Researcher: The target is an XRE family transcriptional regulator from Cyanophyceae: MASSSSTSLNPDQLEQLEGFLKDWLRHSGRTQSDLRRALRAGSIRMPVLLQELQRTVVSGGVSALAERLCGIEAQWLSGVEEPEAGSPVAVDDMSQLDLLLKSIQNDAA

The starting nanobody is: EVQLVESGGGVVQPGRSLRLSCAASGFSFNTYYMHWVRQAPGKGLEWIGNILLSGIAFYNPSLKSLVTISRDDSTNTLYLQMNSLRAEDTAIYYCARQPPGATTTLGYIDSWGKGTLVTVSS

Co-folded model of the target and the binder:
Amino acid sequence: MASSSSTSLNPDQLEQLEGFLKDWLRHSGRTQSDLRRALRAGSIRMPVLLQELQRTVVSGGVSALAERLCGIEAQWLSGVEEPEAGSPVAVDDMSQLDLLLKSIQNDAA
Amino acid sequence: EVQLVESGGGVVQPGRSLRLSCAASGFSFNTYYMHWVRQAPGKGLEWIGNILLSGIAFYNPSLKSLVTISRDDSTNTLYLQMNSLRAEDTAIYYCARQPPGATTTLGYIDSWGKGTLVTVSS
Repeated sequence: MASSSSTSLNPDQLEQLEGFLKDWLRHSGRTQSDLRRALRAGSIRMPVLLQELQRTVVSGGVSALAERLCGIEAQWLSGVEEPEAGSPVAVDDMSQLDLLLKSIQNDAA
Repeated sequence: EVQLVESGGGVVQPGRSLRLSCAASGFSFNTYYMHWVRQAPGKGLEWIGNILLSGIAFYNPSLKSLVTISRDDSTNTLYLQMNSLRAEDTAIYYCARQPPGATTTLGYIDSWGKGTLVTVSS
């Protein structure tokens, strides 16, 4: 049986994510427009933003999602709000956190 | 010198609660993202959750309501509260830090502790 986070978020989990995003944006002083830009989403509507994050979960699990949110927040705090446009070059579909944790695990020396 | 030292692990009975600590030193704790991860025997790493610099925690949805993550920047300590523990929660629990960098290399773990073992046994 696959783990509950290996494929996609179910509707209840997406509702939880929506609530988290609203709280996070409010505490960060950011908007759905800022999030759209960071995600390179097609619109500022919450369902579209959630769909983009769902793609991150499908490709790299919830750890990839967490890593992506951390990266976005760090860029907002540093004043650099645009991710680099090199997505074909960085086409690994797993999160950098998950990949690094697996690499550290394998090299545990 | 960057150090992350987990503590609070041990043998506990199912249904009990346990609070783990991660003492951080050698860096500006309040500027780094902090994560909890665990590894059950014979399994891969499982991400538990993190706490963002905004103070909002984000949890693995499969563990929601079982865990709470908090940080105390005045003591440079990260906490993991676990409730209603089950045998499958037996694992080594690690804290990990993630630099806040502004590049596409954001989100990698650059330091992690040696872990603290939690054994849930009836």

Modeller: All structures and binding effects discussed here are predicted rather than measured.

Researcher: Numbering each chain sequentially, the first trial is H35→Y in the binder's CDR1. What happens?

Modeller: H35 only grazes target C70. The mutation is strongly disfavored by the calculation, and no reliable pose emerges. Tyrosine may be too bulky here.

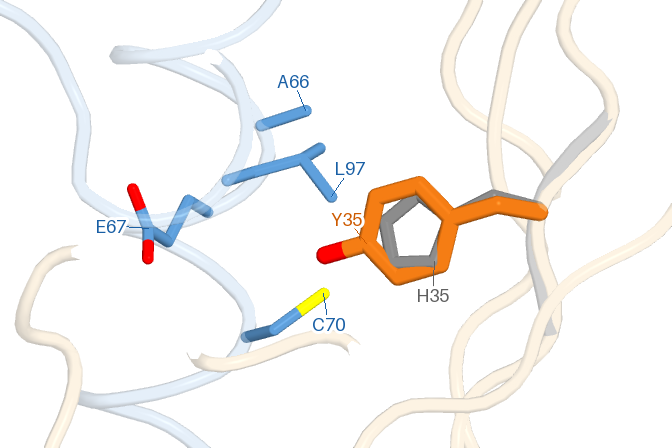
H35→Y overlaid on the earlier pose near target A66, E67 and C70, with the old side chain gray, the new orange and target residues blue. These views use one predicted model apiece and draw its polar contacts as dashes; some don't hold up in repeat predictions, and the text doesn't count them.

Researcher: What about Y33→N + L53→E + T105→V?

Modeller: In CDR1, Y33 lies against and hydrogen-bonds to target C70, E73 and A74. CDR2's L53 touches target L77, while CDR3's T105 has no stable partner. The modelled interaction gets much weaker, with no dependable placement. Losing the ring or putting a negative charge near target E73 could be responsible.

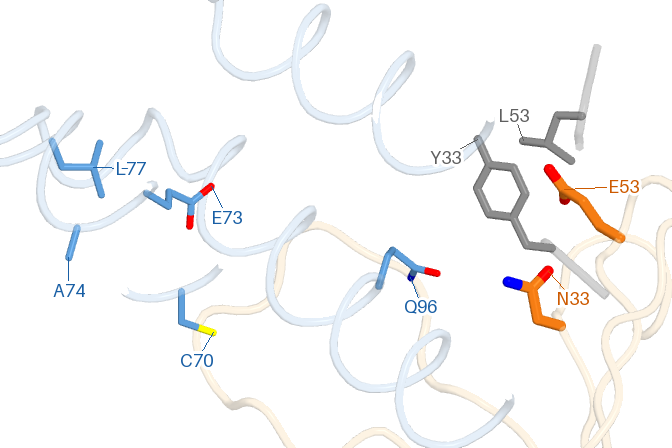
Y33→N + L53→E beside target C70, E73, A74 and L77.

Researcher: And H35→M + I56→L?

Modeller: H35 skims target C70, and CDR2's I56 rests against target F20 and H27. The pair is computed to be very unfavorable. Without a trustworthy pose, contacts cannot explain why.

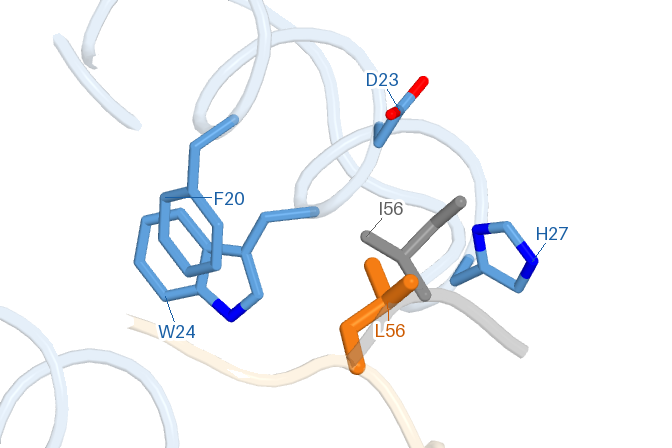
I56→L beside target F20, D23, W24 and H27.

Researcher: How does L53→I + T103→N fare?

Modeller: Besides touching target L77, L53 hydrogen-bonds through its backbone to target E73. CDR3's T103 makes no lasting contact. The calculation heavily disfavors this pair and leaves the pose uncertain. Isoleucine's branch near the backbone might disturb that bond, though neither mutation is isolated.

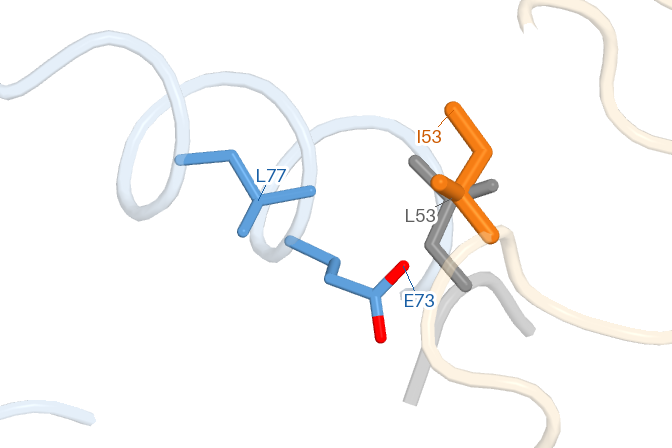
L53→I beside target E73 and L77.

Researcher: What does L52→W + I109→V do?

Modeller: CDR2's L52 sits among target F20, W24 and C70, and CDR3's I109 brushes target L100. The modelled interaction weakens sharply, with no settled pose. Tryptophan may overfill the space between the target's helices.

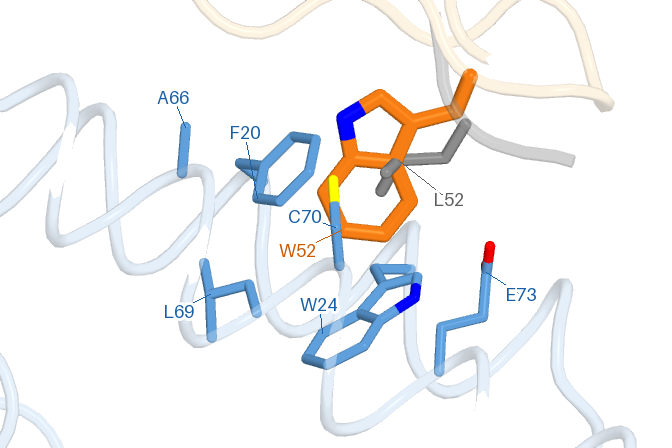
L52→W among target F20, W24, L69 and C70.

Researcher: And L53→R + G107→W?

Modeller: L53 meets target E73 and L77, while CDR3's G107 just reaches target E67 and Q96. This trial is strongly disfavored by the calculation and yields no reliable placement. Arginine may suit target L77 poorly, or tryptophan may restrict the loop.

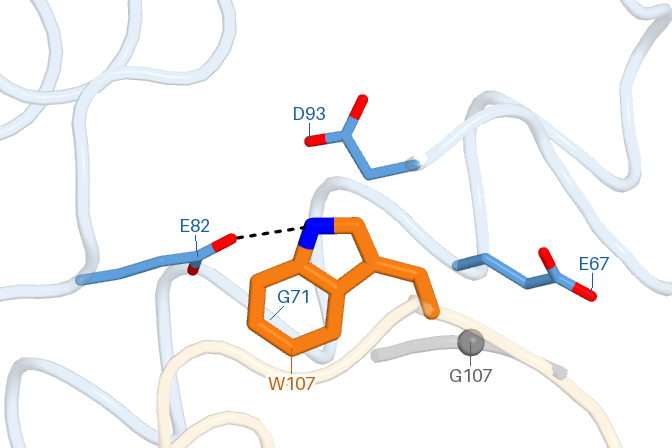
G107→W near target E67, G71, E82 and D93.

Researcher: What comes of Y33→L + Y108→G + I109→M?

Modeller: Y33 engages target C70, E73 and A74, the backbone of CDR3's Y108 hydrogen-bonds to target E67, and I109 grazes target L100. The set is computed to be highly unfavorable, its pose unresolved. Leucine cannot supply tyrosine's side-chain hydrogen bonds, which may contribute.

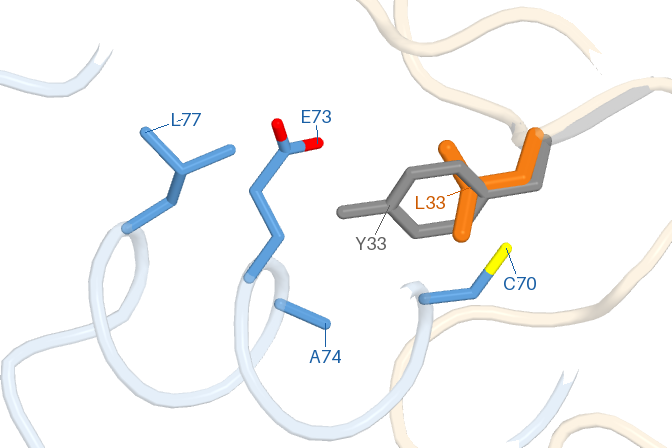
Y33→L overlaid on the earlier pose near target C70, E73 and A74.

Researcher: What about L52→F?

Modeller: L52 contacts target F20, W24 and C70. The modelled interaction gets stronger, making this the running best. F52 keeps those partners and adds target L69 and E73. Binder I56 gains target D23, while binder F58 loses target L69. The phenyl ring probably fills this aromatic-lined site better than leucine. Tryptophan may have been too large, but it came with another mutation.

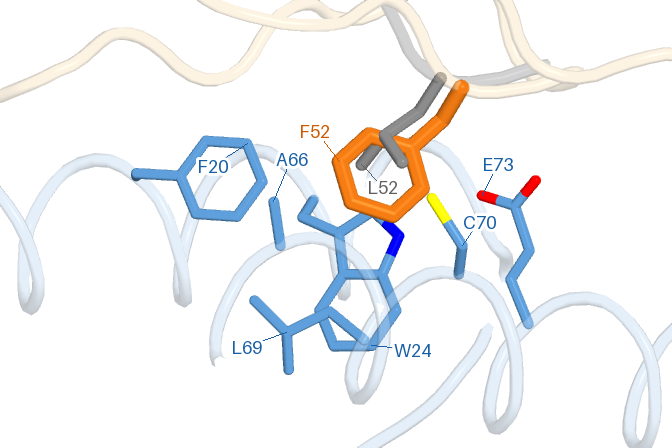
L52→F among target F20, W24, L69, C70 and E73.

Researcher: With F52 in place, how does Y33→L + S54→R + I56→F do?

Modeller: Y33 and CDR2's S54 both hydrogen-bond to target E73. S54 also touches target H27, and I56 spans target F20, D23, W24 and H27. The calculation strongly disfavors the combination, offering no dependable pose. Lost hydrogen bonds and crowding are both plausible causes.

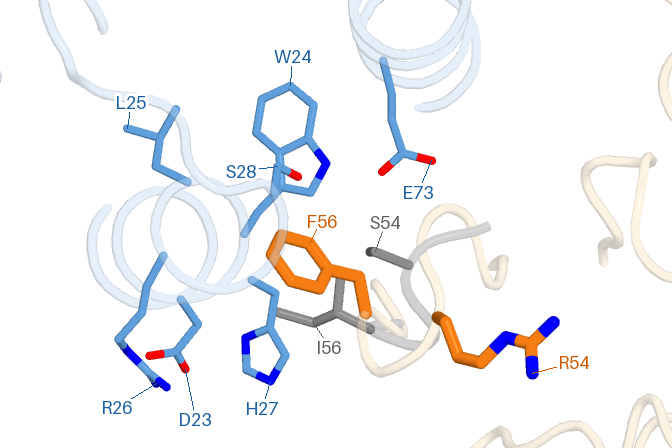
S54→R + I56→F overlaid on the earlier pose near target D23, W24, H27 and E73.

Researcher: And Y33→E + S54→T + I109→V?

Modeller: Y33 and S54 share target E73, and I109 now rests on target L97 and L100. The modelled interaction becomes far weaker, and the placement is uncertain. Glutamate might repel target E73, though its effect cannot be separated from the others.

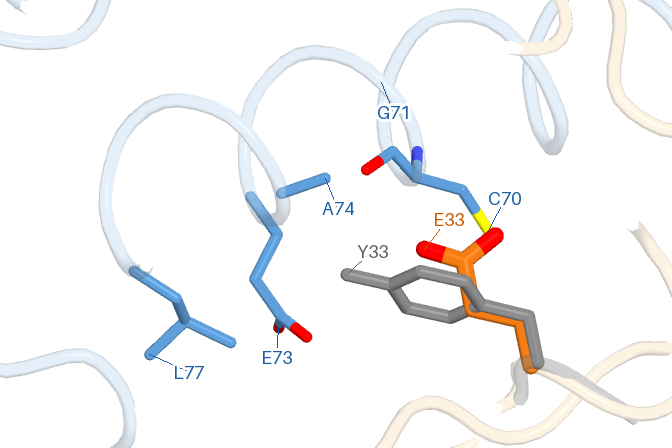
Y33→E overlaid on the earlier pose near target C70, E73 and A74.

Researcher: What happens with Y33→R + S54→H + Q98→M?

Modeller: Y33 and S54 bond to target E73, while Y33 and CDR3's Q98 touch target C70. The result is computed to be very unfavorable, without a credible pose. A positive charge near target E73 apparently cannot make up for what these mutations disturb.

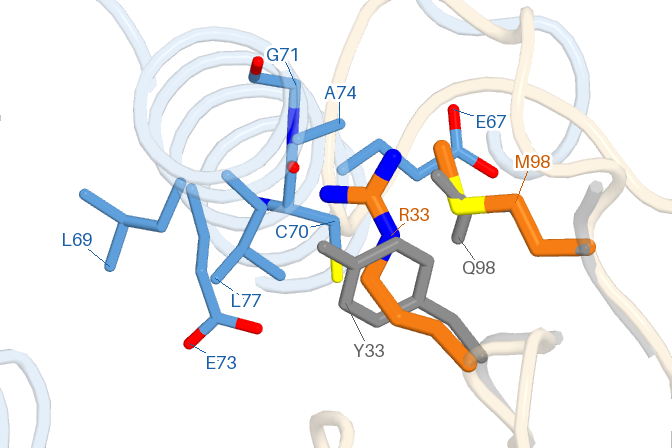
Y33→R + Q98→M overlaid on the earlier pose near target E67, C70 and E73.

Researcher: How about I56→F + F58→L + Q98→N?

Modeller: I56 covers target F20, D23, W24 and H27. CDR2's F58 meets target L17, F20, L65 and A66, and Q98 meets target C70. This set is heavily disfavored by the calculation. F56 keeps the same partners, L58 retains only target L65 and A66, and N98 merely grazes target E67. The shorter side chains may leave gaps.

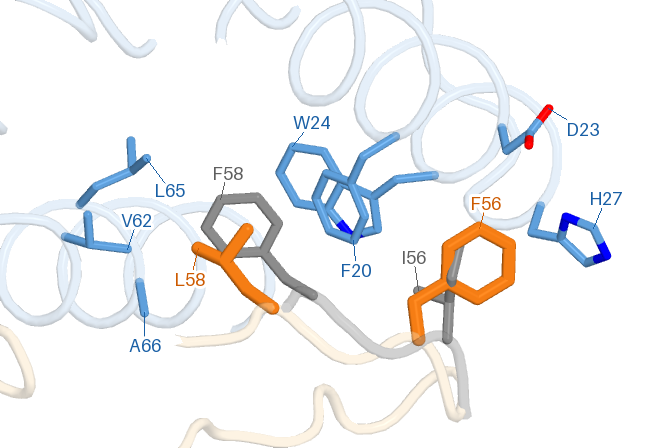
I56→F + F58→L near target F20, W24, H27, L65 and A66.

Researcher: And S54→T + I56→P + F58→L?

Modeller: S54 links target H27 and E73, I56 lies along the target helix bearing F20, and F58 bridges that helix to target L65 and A66. The modelled interaction gets much stronger, and this becomes the running best.

T54 keeps the hydrogen bond and presses against target H27, S28 and E73. P56 retains isoleucine's partners, and L58 touches target F20, L65 and A66. The binder repositions, its L45, I109 and W112 losing target L101, L100 and I104, respectively. Threonine's methyl may improve packing while proline stiffens the loop. S54→T and F58→L also appear in disfavored sets, so context seems to matter, and no mutation earns the credit alone.

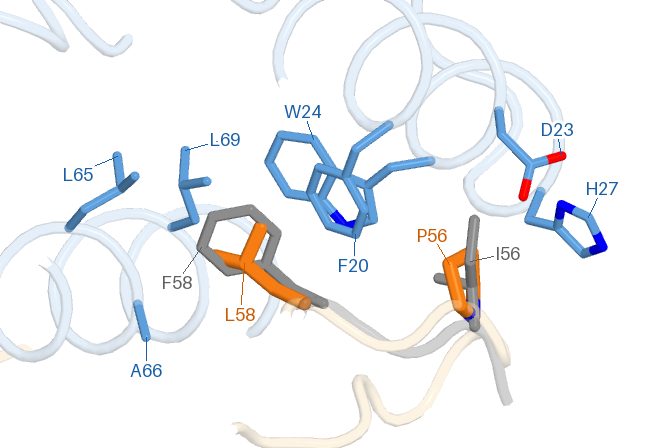
I56→P + F58→L near target F20, W24, H27, L65 and A66.

Researcher: From there, what does N50→H + Y108→W do?

Modeller: CDR2's N50 lightly contacts target A66 and C70, and Y108 leans on target E67. The pair is computed to be highly unfavorable. In an altered pose, H50 presses on target A66 and C70, and W108 on target S63 and E67. These added contacts do not explain the loss, though the bulk might displace better packing.

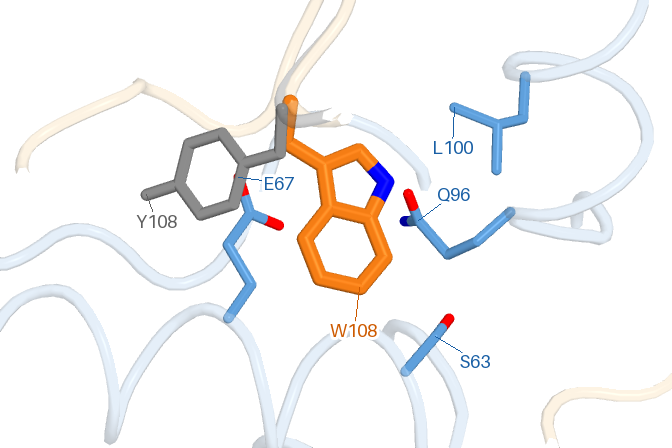
Y108→W near target S63 and E67, with the old binder overlaid on the new pose.

Researcher: And Y33→F + Y108→R?

Modeller: Y33 touches target C70 and hydrogen-bonds to target E73 and the A74 backbone, while Y108 meets target E67. The modelled interaction is essentially unchanged, so the running best stays. F33 lies against target C70, E73 and A74, and R108 skims target Q96. As the binder moves, its L45 and W47 gain target L101 and L97, and its T54 backbone bonds to target E73. The ring may matter more than the hydroxyl, or these gains may compensate.

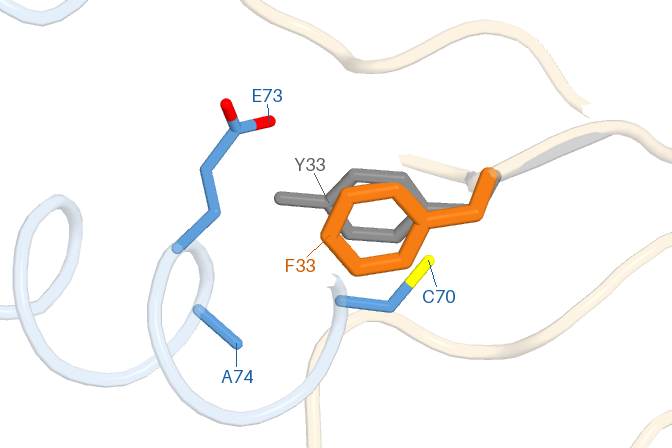
Y33→F near target C70, E73 and A74, with the old binder overlaid on the new pose.

Researcher: What about L106→R + Y108→G?

Modeller: In CDR3, L106 grazes target E67 and Y108 rests against it. The pair is favored by the calculation and becomes the running best. The pose moves, and both new residues only brush target Q96, so their contacts offer no clear explanation.

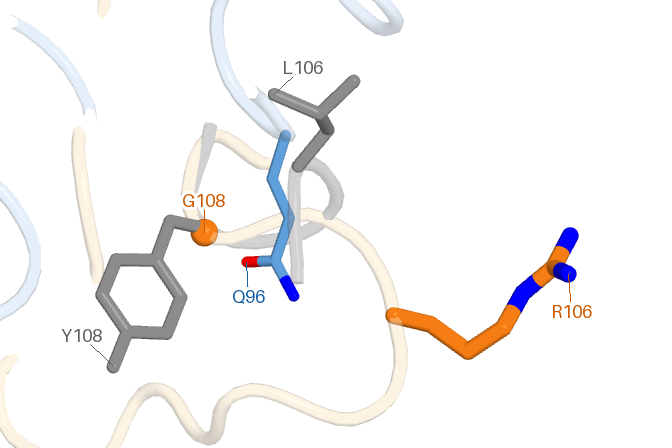
L106→R + Y108→G near target Q96, with the old binder overlaid on the new pose.

Researcher: Which design is best overall?

Modeller: The one carrying L52→F + S54→T + I56→P + F58→L + L106→R + Y108→G. Its interface is confidently predicted, and its modelled interaction is far stronger than the starting design's: EVQLVESGGGVVQPGRSLRLSCAASGFSFNTYYMHWVRQAPGKGLEWIGNIFLTGPALYNPSLKSLVTISRDDSTNTLYLQMNSLRAEDTAIYYCARQPPGATTTRGGIDSWGKGTLVTVSS

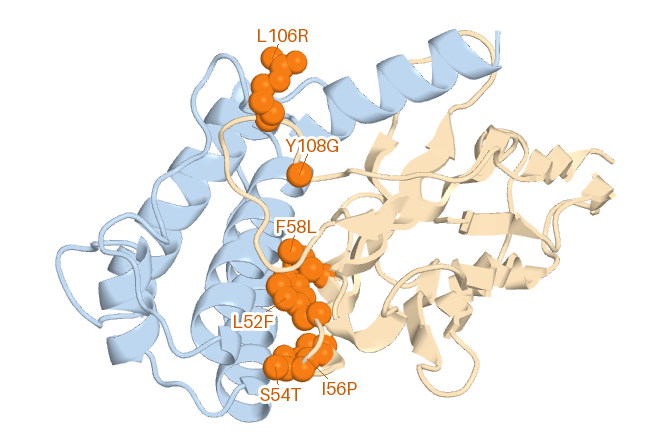
The final complex, with the target pale blue, the binder pale orange and mutated side chains as orange spheres.

Researcher: What does this target want from a binder?

Modeller: The predictions favor a closely fitted CDR2: phenylalanine at 52 against target F20 and W24, leucine at 53 against target L77, a small hydroxyl-bearing residue at 54 for target E73, and P56 with L58 around target F20. They favor an aromatic ring at binder position 33 over target C70, with Q98 kept nearby. The framework contributes too, notably W47 against target V62, S63, A66 and L97, and V37, L45, Y94 and W112 along the target helix from L97 to I104. Binder position 108 appears to need no large side chain.

The predictions argue against tyrosine at binder position 35. More tentatively, because these mutations come in combinations, they discourage nonaromatic residues at 33, replacing L53, tryptophan at 52, and bulky residues at 50, 54, 56 or 107.